# Design review: a nanobody against adenylosuccinate synthase

The target is adenylosuccinate synthase from an Acetobacteraceae bacterium.

Target sequence, possibly a single domain: MKHLLLTVFLSISPIVAFAHGTAPAAQHGGTVAETSDDHWVELVITGRLISVYVGDQANTPIPSARVGGKATVLIGGKSQKVMLVPADANRLTGQLDPAATGKVTAVLALTINDKPSQVRFTLTQP

Starting nanobody, numbered sequentially rather than by an antibody scheme: DVQLQESGGGLVQAGGSLRLSCAASGSISAFYKLGWWRQAPGKEREFVARIISDGSTRLADSVKGRFTISIDSAENTLALQMNRLKPEDTAVYYCFAIDVKTYWGQGTQVTVSS

Predicted structure:
């Protein structure tokens, strides 16, 4: 009975013992994702404006002065690189040309407290 | 409102171990993420460890291999097992929990003497 024996390793359910909490919602009307090192990133695109908000592992806002980076934005098979610059205490911005429409893939290459971090977004702009 | 309370801190010699616990007023299984931060005197707070709802864990590089984070469902507590403690582990340790917002405990002092 080979199929049951192989699956038994998977049934060690310490994972199943942990419950089904819901991730925090977007705070700025955008799309939220976590980086591989558990930074929270919210991406907001309004026309040509990209806004990026970054939080630490406890979702506490990180000052934009401690964040740098760029976005590579793919729209309709064409990519553009966008520099992200501080705009407010906890927001970075960049400009798209042309404005985003339809399916957008954005890869943010960030430096957070001098450490590299990366996150990808896939979203649809009206 | 959720209340978090840490316990298990104290004074320990370098090389020793401590186990911290964090009790929650509600079900600990209702949170998306739970974890530990610490703050040494005169330093910024730093991340120590977290566990998320799928059971996966992540520890800071400075404690990896020495600390273990876990959930005790029977006791409804989050735990941090700290082994091979070093003087640089001296800090106030804070429990945090995240659902729609972040909740913090009051902190527990850990002092590691050489």
């Amino acid at each position: 009975m080979k199929h049951l024996l192989l699956t038994v390793f998977l049934s060690i359910s310490p994972i199943v013992a942990f419950a089904h909490g819901t991730a925090p919602a977007a705070q700025h009307g955008g799309t939220v994702a976590e980086t591989s090192d558990d930074h929270w990133v919210e991406l907001v695109i309004t026309g040509r404006l990209i806004s990026v908000y970054v939080g630490d592992q406890a979702n506490t806002p990180i000052p934009s002065a401690r964040v740098g980076g760029k976005a590579t934005v793919l729209i309709g098979g064409k990519s553009q690189k966008v520099m992200l610059v501080p705009a407010d205490a906890n927001r970075l911005t960049g400009q798209l040309d042309p404005a985003a429409t339809g399916k957008v893939t954005a890869v943010l290459a960030l430096t957070i407290n001098d450490k590299p971090s990366q996150v990808r977004f896939t979203l649809t702009q009206p | 409102d959720v209340q978090l309370q840490e316990s298990g801190g104290g004074l320990v010699q370098a090389g020793g171990s401590l186990r911290l616990s964090c009790a929650a007023s509600g079900s600990i299984s209702a949170f998306y993420k739970l974890g530990w931060w610490r703050q040494a005197p005169g330093k910024e707070r730093e991340f120590v460890a977290r566990i998320i709802s799928d059971g996966s864990t992540r520890l800071a590089d400075s404690v990896k291999g020495r600390f273990t984070i876990s959930i005790d469902s029977a006791e409804n507590t989050l735990a941090l097992q700290m082994n091979r403690l070093k003087p640089e582990d001296t800090a106030v340790y804070y429990c945090f929990a995240i659902d729609v917002k972040t909740y913090w405990g009051q902190g527990t002092q850990v002092t590691v003497s050489s």

All structures and mutation effects here come from computational prediction, not from measurement.

## 1. I98F

Ile98, in the binder's CDR3, rests against target Pro24 and Ala58. With phenylalanine there, predicted binding is reduced relative to the starting design, which remains the reference. The mutant cannot be placed reliably on the target; the ring may be too bulky for this spot.

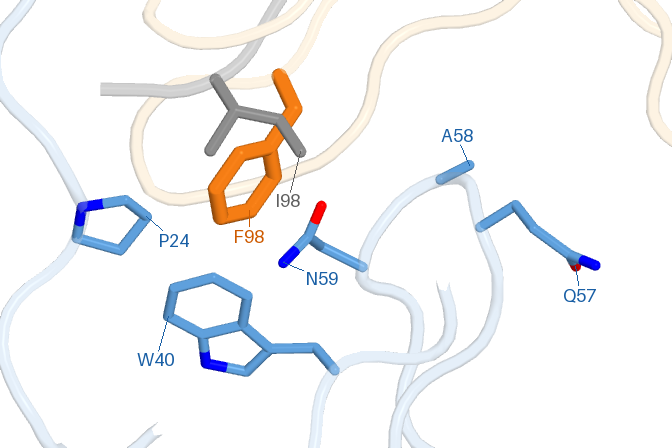
I98F near target Pro24, Trp40 and Ala58, with the old side chain gray, the new one orange and target residues blue. Only one of the repeated predictions is pictured each time, with dashes for its possible hydrogen bonds; the text counts only contacts that most of the models share.

## 2. F96N+I98V

Both CDR3 residues contact target Ala58, and binder Ile98 also meets target Pro24. Predicted binding is sharply reduced. No dependable binding arrangement emerges. Loss of hydrophobic surface around target Ala58 is a plausible cause, though the two mutations cannot be separated.

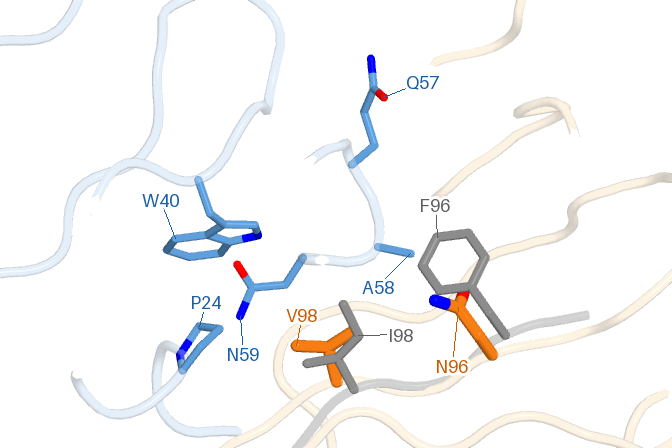
F96N+I98V beside target Pro24, Gln57 and Ala58.

## 3. G55L

Gly55 in CDR2 only grazes target Phe18. Leucine leaves predicted binding essentially unchanged. It finds no stable partner, and binder Ser29 loses its contact with target Ala19, which suggests that contact matters little. The reference stays.

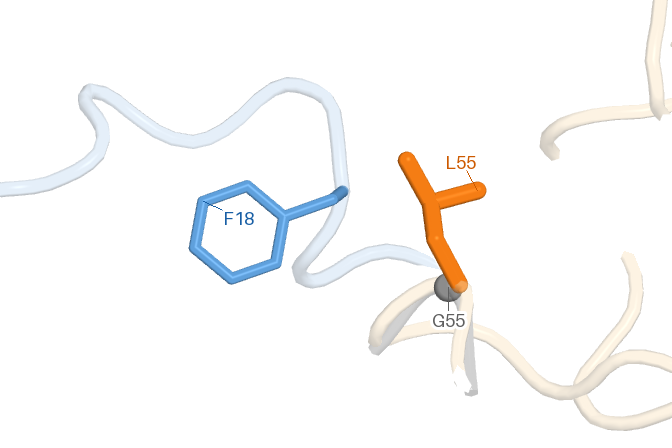
G55L and target Phe18.

## 4. S53D+D99L

Ser53 in CDR2 lies loosely along target residues 18–21, while Asp99 in CDR3 skims target residues 22–24. Together the mutations greatly reduce predicted binding. The modelled complex is too uncertain for its contacts to explain why.

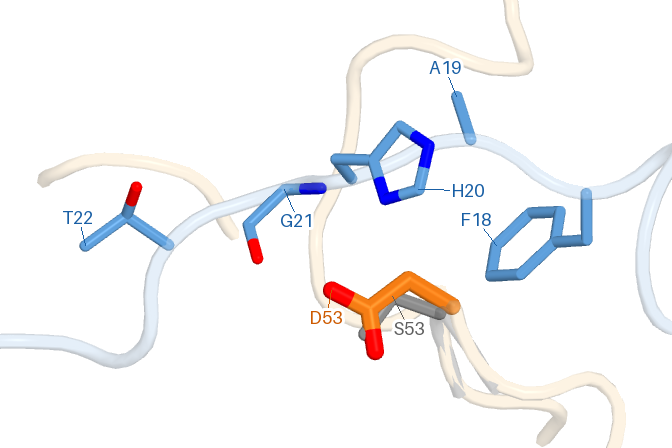
S53D near target Phe18 to Thr22, with the mutant overlaid on the reference pose.

## 5. S29H

Ser29 in CDR1 sits against target Ala19. Predicted binding is about the same with histidine, and the mutation is not kept. Binder His29 hydrogen-bonds to the target backbone at Phe18, His20 and Gly21. Binder Ser53 gains contact with target His20, but binder Leu34 leaves target Phe18, so gains and losses may cancel.

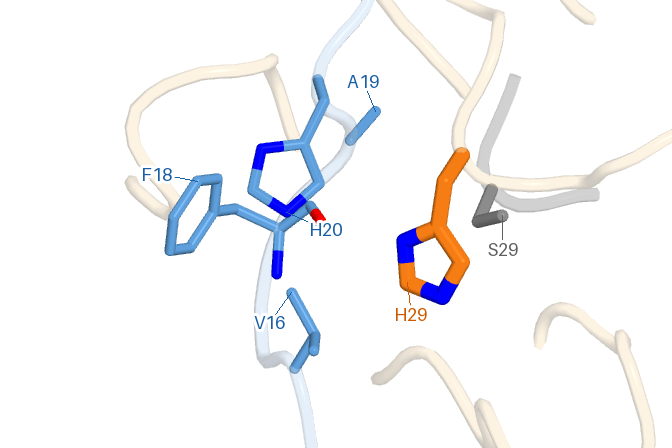
S29H beside target Phe18, Ala19 and His20.

## 6. S29D+S53N

Binder Ser29 contacts target Ala19, and binder Ser53 brushes the surrounding stretch. The pair makes no appreciable difference to predicted binding and is dropped. Binder Asp29 forms a backbone hydrogen bond with target His20, and binder Asn53 bonds to the backbone of target Gly21. Binder Leu34 again loses target Phe18, perhaps another even trade.

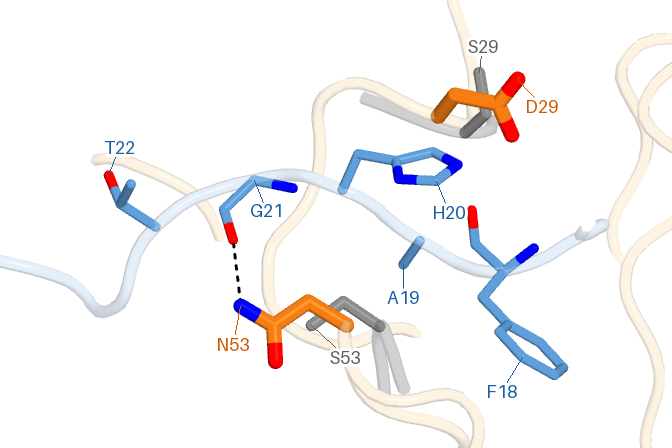
S29D+S53N along target Phe18 to Thr22.

## 7. D54N

Asp54 in CDR2 has only a marginal contact with target Ile15. Removing its charge leaves predicted binding unchanged, and the reference stands. Binder Asn54 lies near target Phe18 and Ala19, while binder Ser29, Leu34 and Ile71 lose their packing on that pair. This patch appears dispensable.

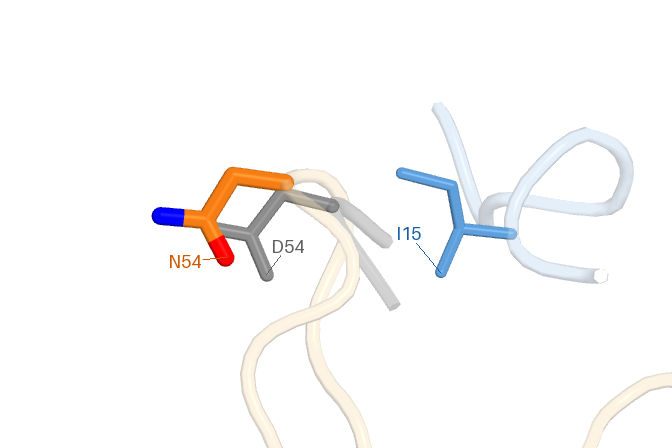
D54N and target Ile15.

## 8. K33R

Lys33 in CDR1 forms a salt bridge with target Glu34, leans on target Trp40 and hydrogen-bonds to the backbone of target Gln57. Predicted binding is greatly improved, and this mutant becomes the reference.

Arginine keeps those interactions and also engages target Asp38, through both its carboxylate and its backbone. The broad guanidinium group probably spans the neighbouring acids as lysine's single amine cannot. Binder Asp99 and Val100 also gain hydrogen bonds to the backbone of target Thr22, while packing on target Phe18 and Ala19 falls away.

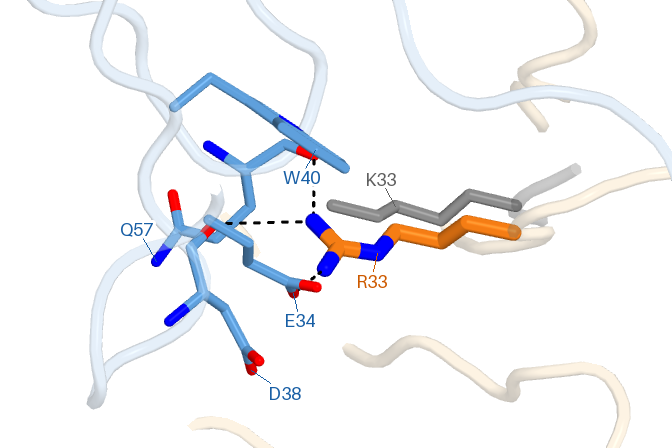
K33R among target Glu34, Asp38, Trp40 and Gln57.

## 9. A30Q

Ala30 in CDR1 shares a backbone hydrogen bond with target Gly21. Glutamine reduces predicted binding. That bond disappears, as do the links from binder Asp99 and Val100 to target Thr22, and renewed packing on target Phe18 does not compensate. The longer side chain may displace the target loop from CDR3.

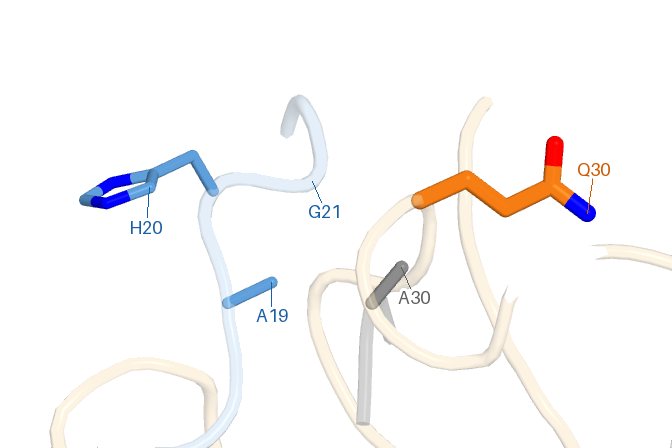
A30Q next to target Ala19, His20 and Gly21.

## 10. F31A+S53T

Phe31 in CDR1 lightly touches target His20 and Gly21, and binder Ser53 rests on that histidine. Predicted binding is reduced. The binder shifts, bringing its Val2, Ala31 and Asp99 onto target Phe18, while its Thr53 is left off target His20. Either mutation could be responsible for the shift.

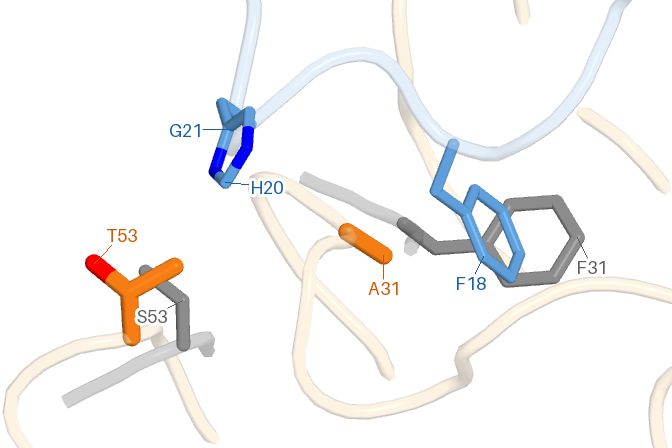
F31A+S53T with target Phe18, His20 and Gly21.

## 11. Y32N+V100Y

Tyr32 in CDR1 covers target Gly21, Thr22, Ala23 and Trp40, and its backbone bonds to target His20. Val100 in CDR3 pairs with the target backbone at Thr22 and Ala25. A large reduction in predicted binding follows. With no reliable complex the cause is uncertain, but crowding at binder position 100 and lost nonpolar contact at 32 are both candidates.

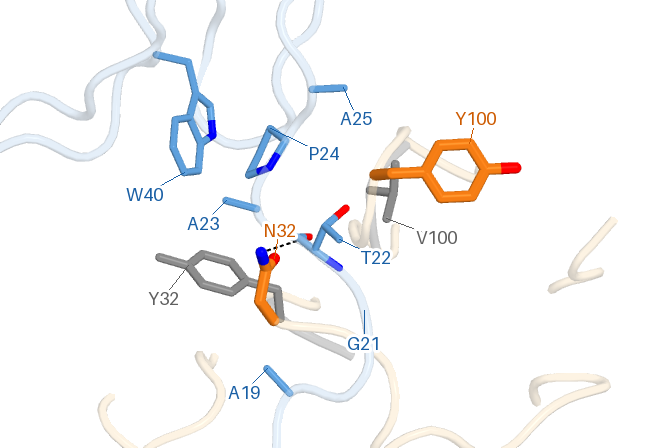
Y32N+V100Y around target Gly21 to Ala25 and Trp40.

## 12. V100G

Besides its backbone bonds, binder Val100 presses against target Thr22. Glycine improves predicted binding, making K33R+V100G the reference. The pairing with target Thr22 and Ala25 survives, and binder Gly100 and Asp99 both add hydrogen bonding to that threonine. Removing the branched side chain likely lets CDR3 fit the target loop more closely.

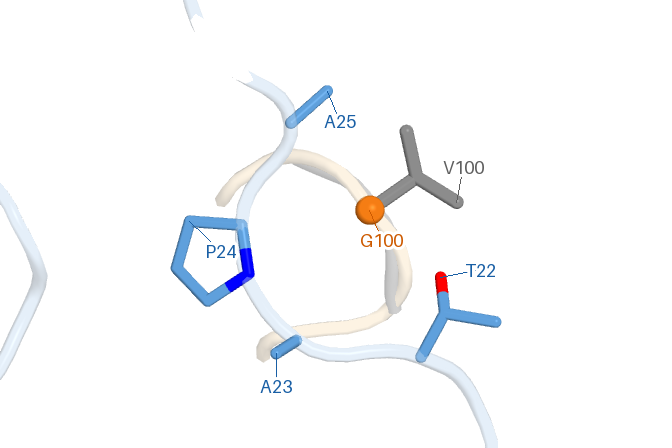
V100G along target Thr22 to Ala25.

## 13. S53D+D99L

In this reference, binder Ser53 contacts target His20, and binder Asp99 hydrogen-bonds to both the backbone and side chain of target Thr22. The mutant's predicted binding is reduced. Binder Asp53 gains a hydrogen bond to target His20, but binder Leu99 offers only packing on target Gly21 and Thr22, and binder Gly100 loses some bonding to the threonine. The lost polar contacts probably outweigh the gain.

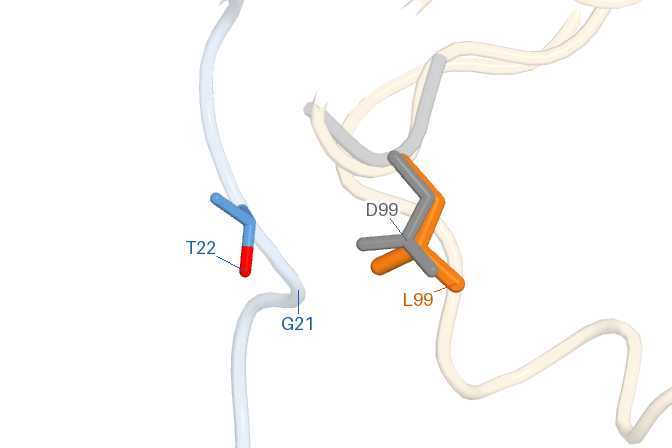
D99L beside target Gly21 and Thr22.

## 14. S29F+Y32V

Binder Ser29 now only skirts target Ala19 and His20, whereas binder Tyr32 lies across target residues 21–23 and Trp40. Predicted binding is improved, and both mutations join the reference.

Binder Phe29 remains peripheral. Binder Val32 keeps the backbone bond to target His20 but packs only against target Thr22, and binder Asp99 gains contact with target Gly21. A smaller residue at 32 may let the target loop settle, although neither mutation is tested alone.

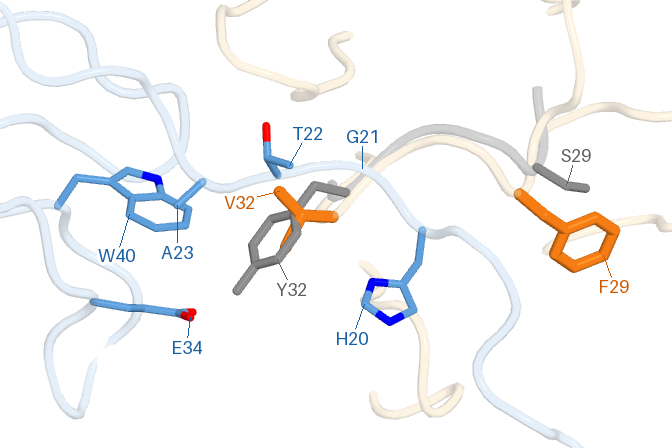
S29F+Y32V near target His20 to Ala23, Glu34 and Trp40.

## 15. D99L

Binder Asp99 touches target Gly21 and hydrogen-bonds to target Thr22. With leucine, predicted binding is strongly reduced. The new side chain holds no lasting contact, and binder Gly100 also loses its bonds to target Thr22. A new bond from binder Arg45 to target Thr60 does not make up for this. The aspartate seems to anchor CDR3 to the target loop.

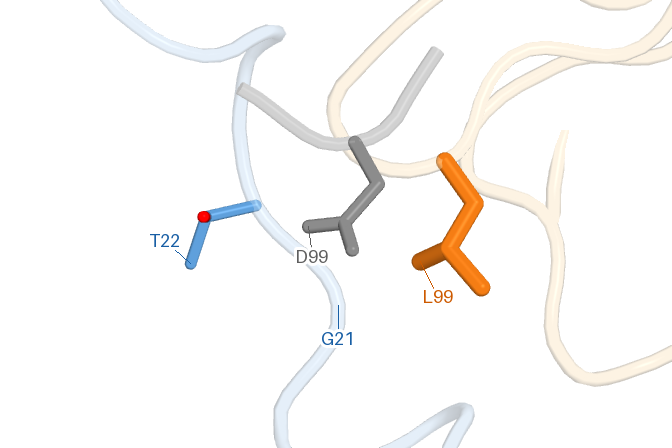
D99L with target Gly21 and Thr22.

## 16. R50F+G100P

Arg50 in CDR2 forms a salt bridge with target Asp38, and binder Gly100 bonds to target Thr22 and Ala25. Predicted binding is much reduced. Binder Phe50 still touches target Asp38 but cannot pair with its charge, and binder Arg33 loses its salt bridge there too. Proline, which lacks a backbone NH, keeps the bond to target Ala25 but not those to Thr22. Either disruption could account for the drop.

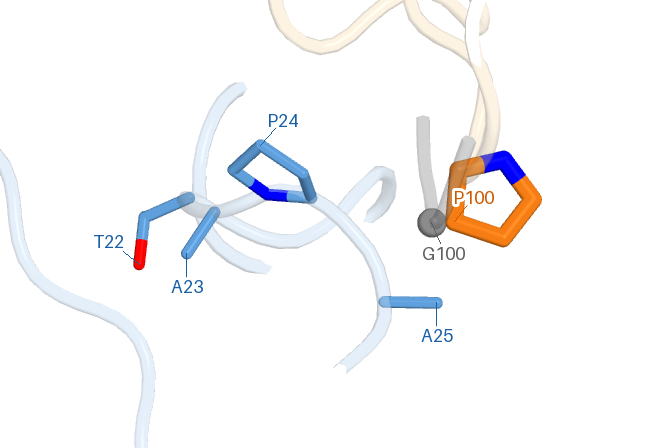
G100P along target Thr22 to Ala25.

## 17. A30S

Binder Ala30 now sits at the fringe of target Ala19, His20 and Gly21. Predicted binding is effectively unchanged, so the reference keeps alanine. Serine restores a backbone hydrogen bond to target Gly21 without evident benefit, suggesting that small size matters more here than that bond.

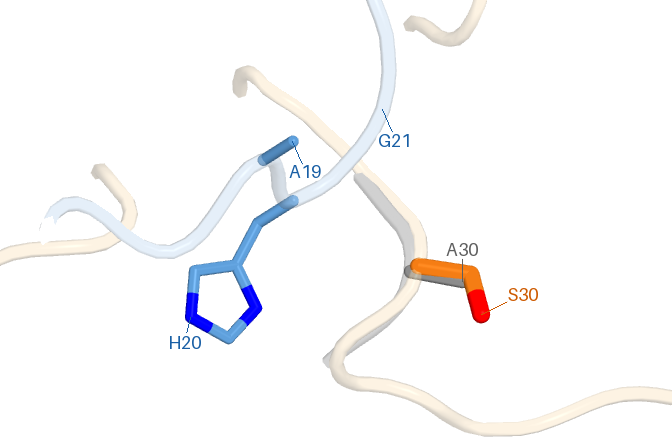
A30S next to target Ala19, His20 and Gly21.

## The resulting design and what the target wants

The best design is mutant 14, carrying S29F+Y32V+K33R+V100G. Its predicted binding is greatly improved over the start, and its interface is modelled with confidence.

Final sequence: DVQLQESGGGLVQAGGSLRLSCAASGSIFAFVRLGWWRQAPGKEREFVARIISDGSTRLADSVKGRFTISIDSAENTLALQMNRLKPEDTAVYYCFAIDGKTYWGQGTQVTVSS

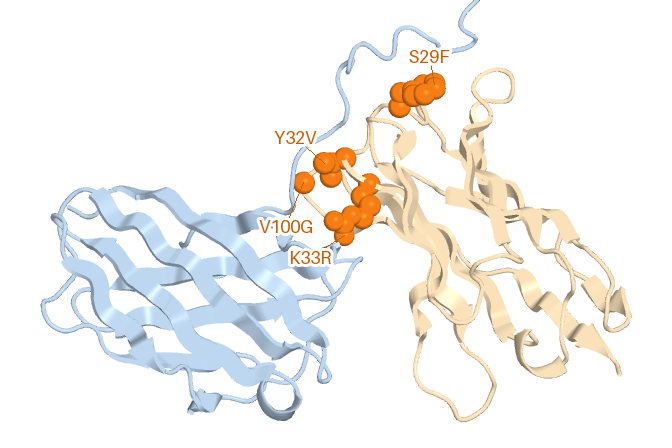
The final complex, with the target pale blue, the binder pale orange and side chains that differ from the start as orange spheres.

The predictions favor positive charge facing target Glu34 and Asp38. Arginine at binder position 33 reaches both and gives the largest predicted gain, while binder Arg50 and Arg58 also pair with the aspartate.

Along the target loop from His20 to Ala25, they favor hydrogen bonding and compact binder residues: aspartate at 99, glycine at 100, and alanine or serine at 30. Valine at 32 is supported only alongside phenylalanine at 29.

Around target Gln57 and Ala58, they favor keeping the binder's hydrophobic Phe96 and Ile98. Framework Trp37, Phe47 and Trp104 complete that patch, and framework Glu44 pairs with target Arg66, though these framework positions are untested.

The predictions argue against leucine at binder position 99, added bulk at 30 or 98, and mutations that cost the interactions with target Thr22 or Asp38. Extra contact with target Phe18 and Ala19 shows no predicted benefit.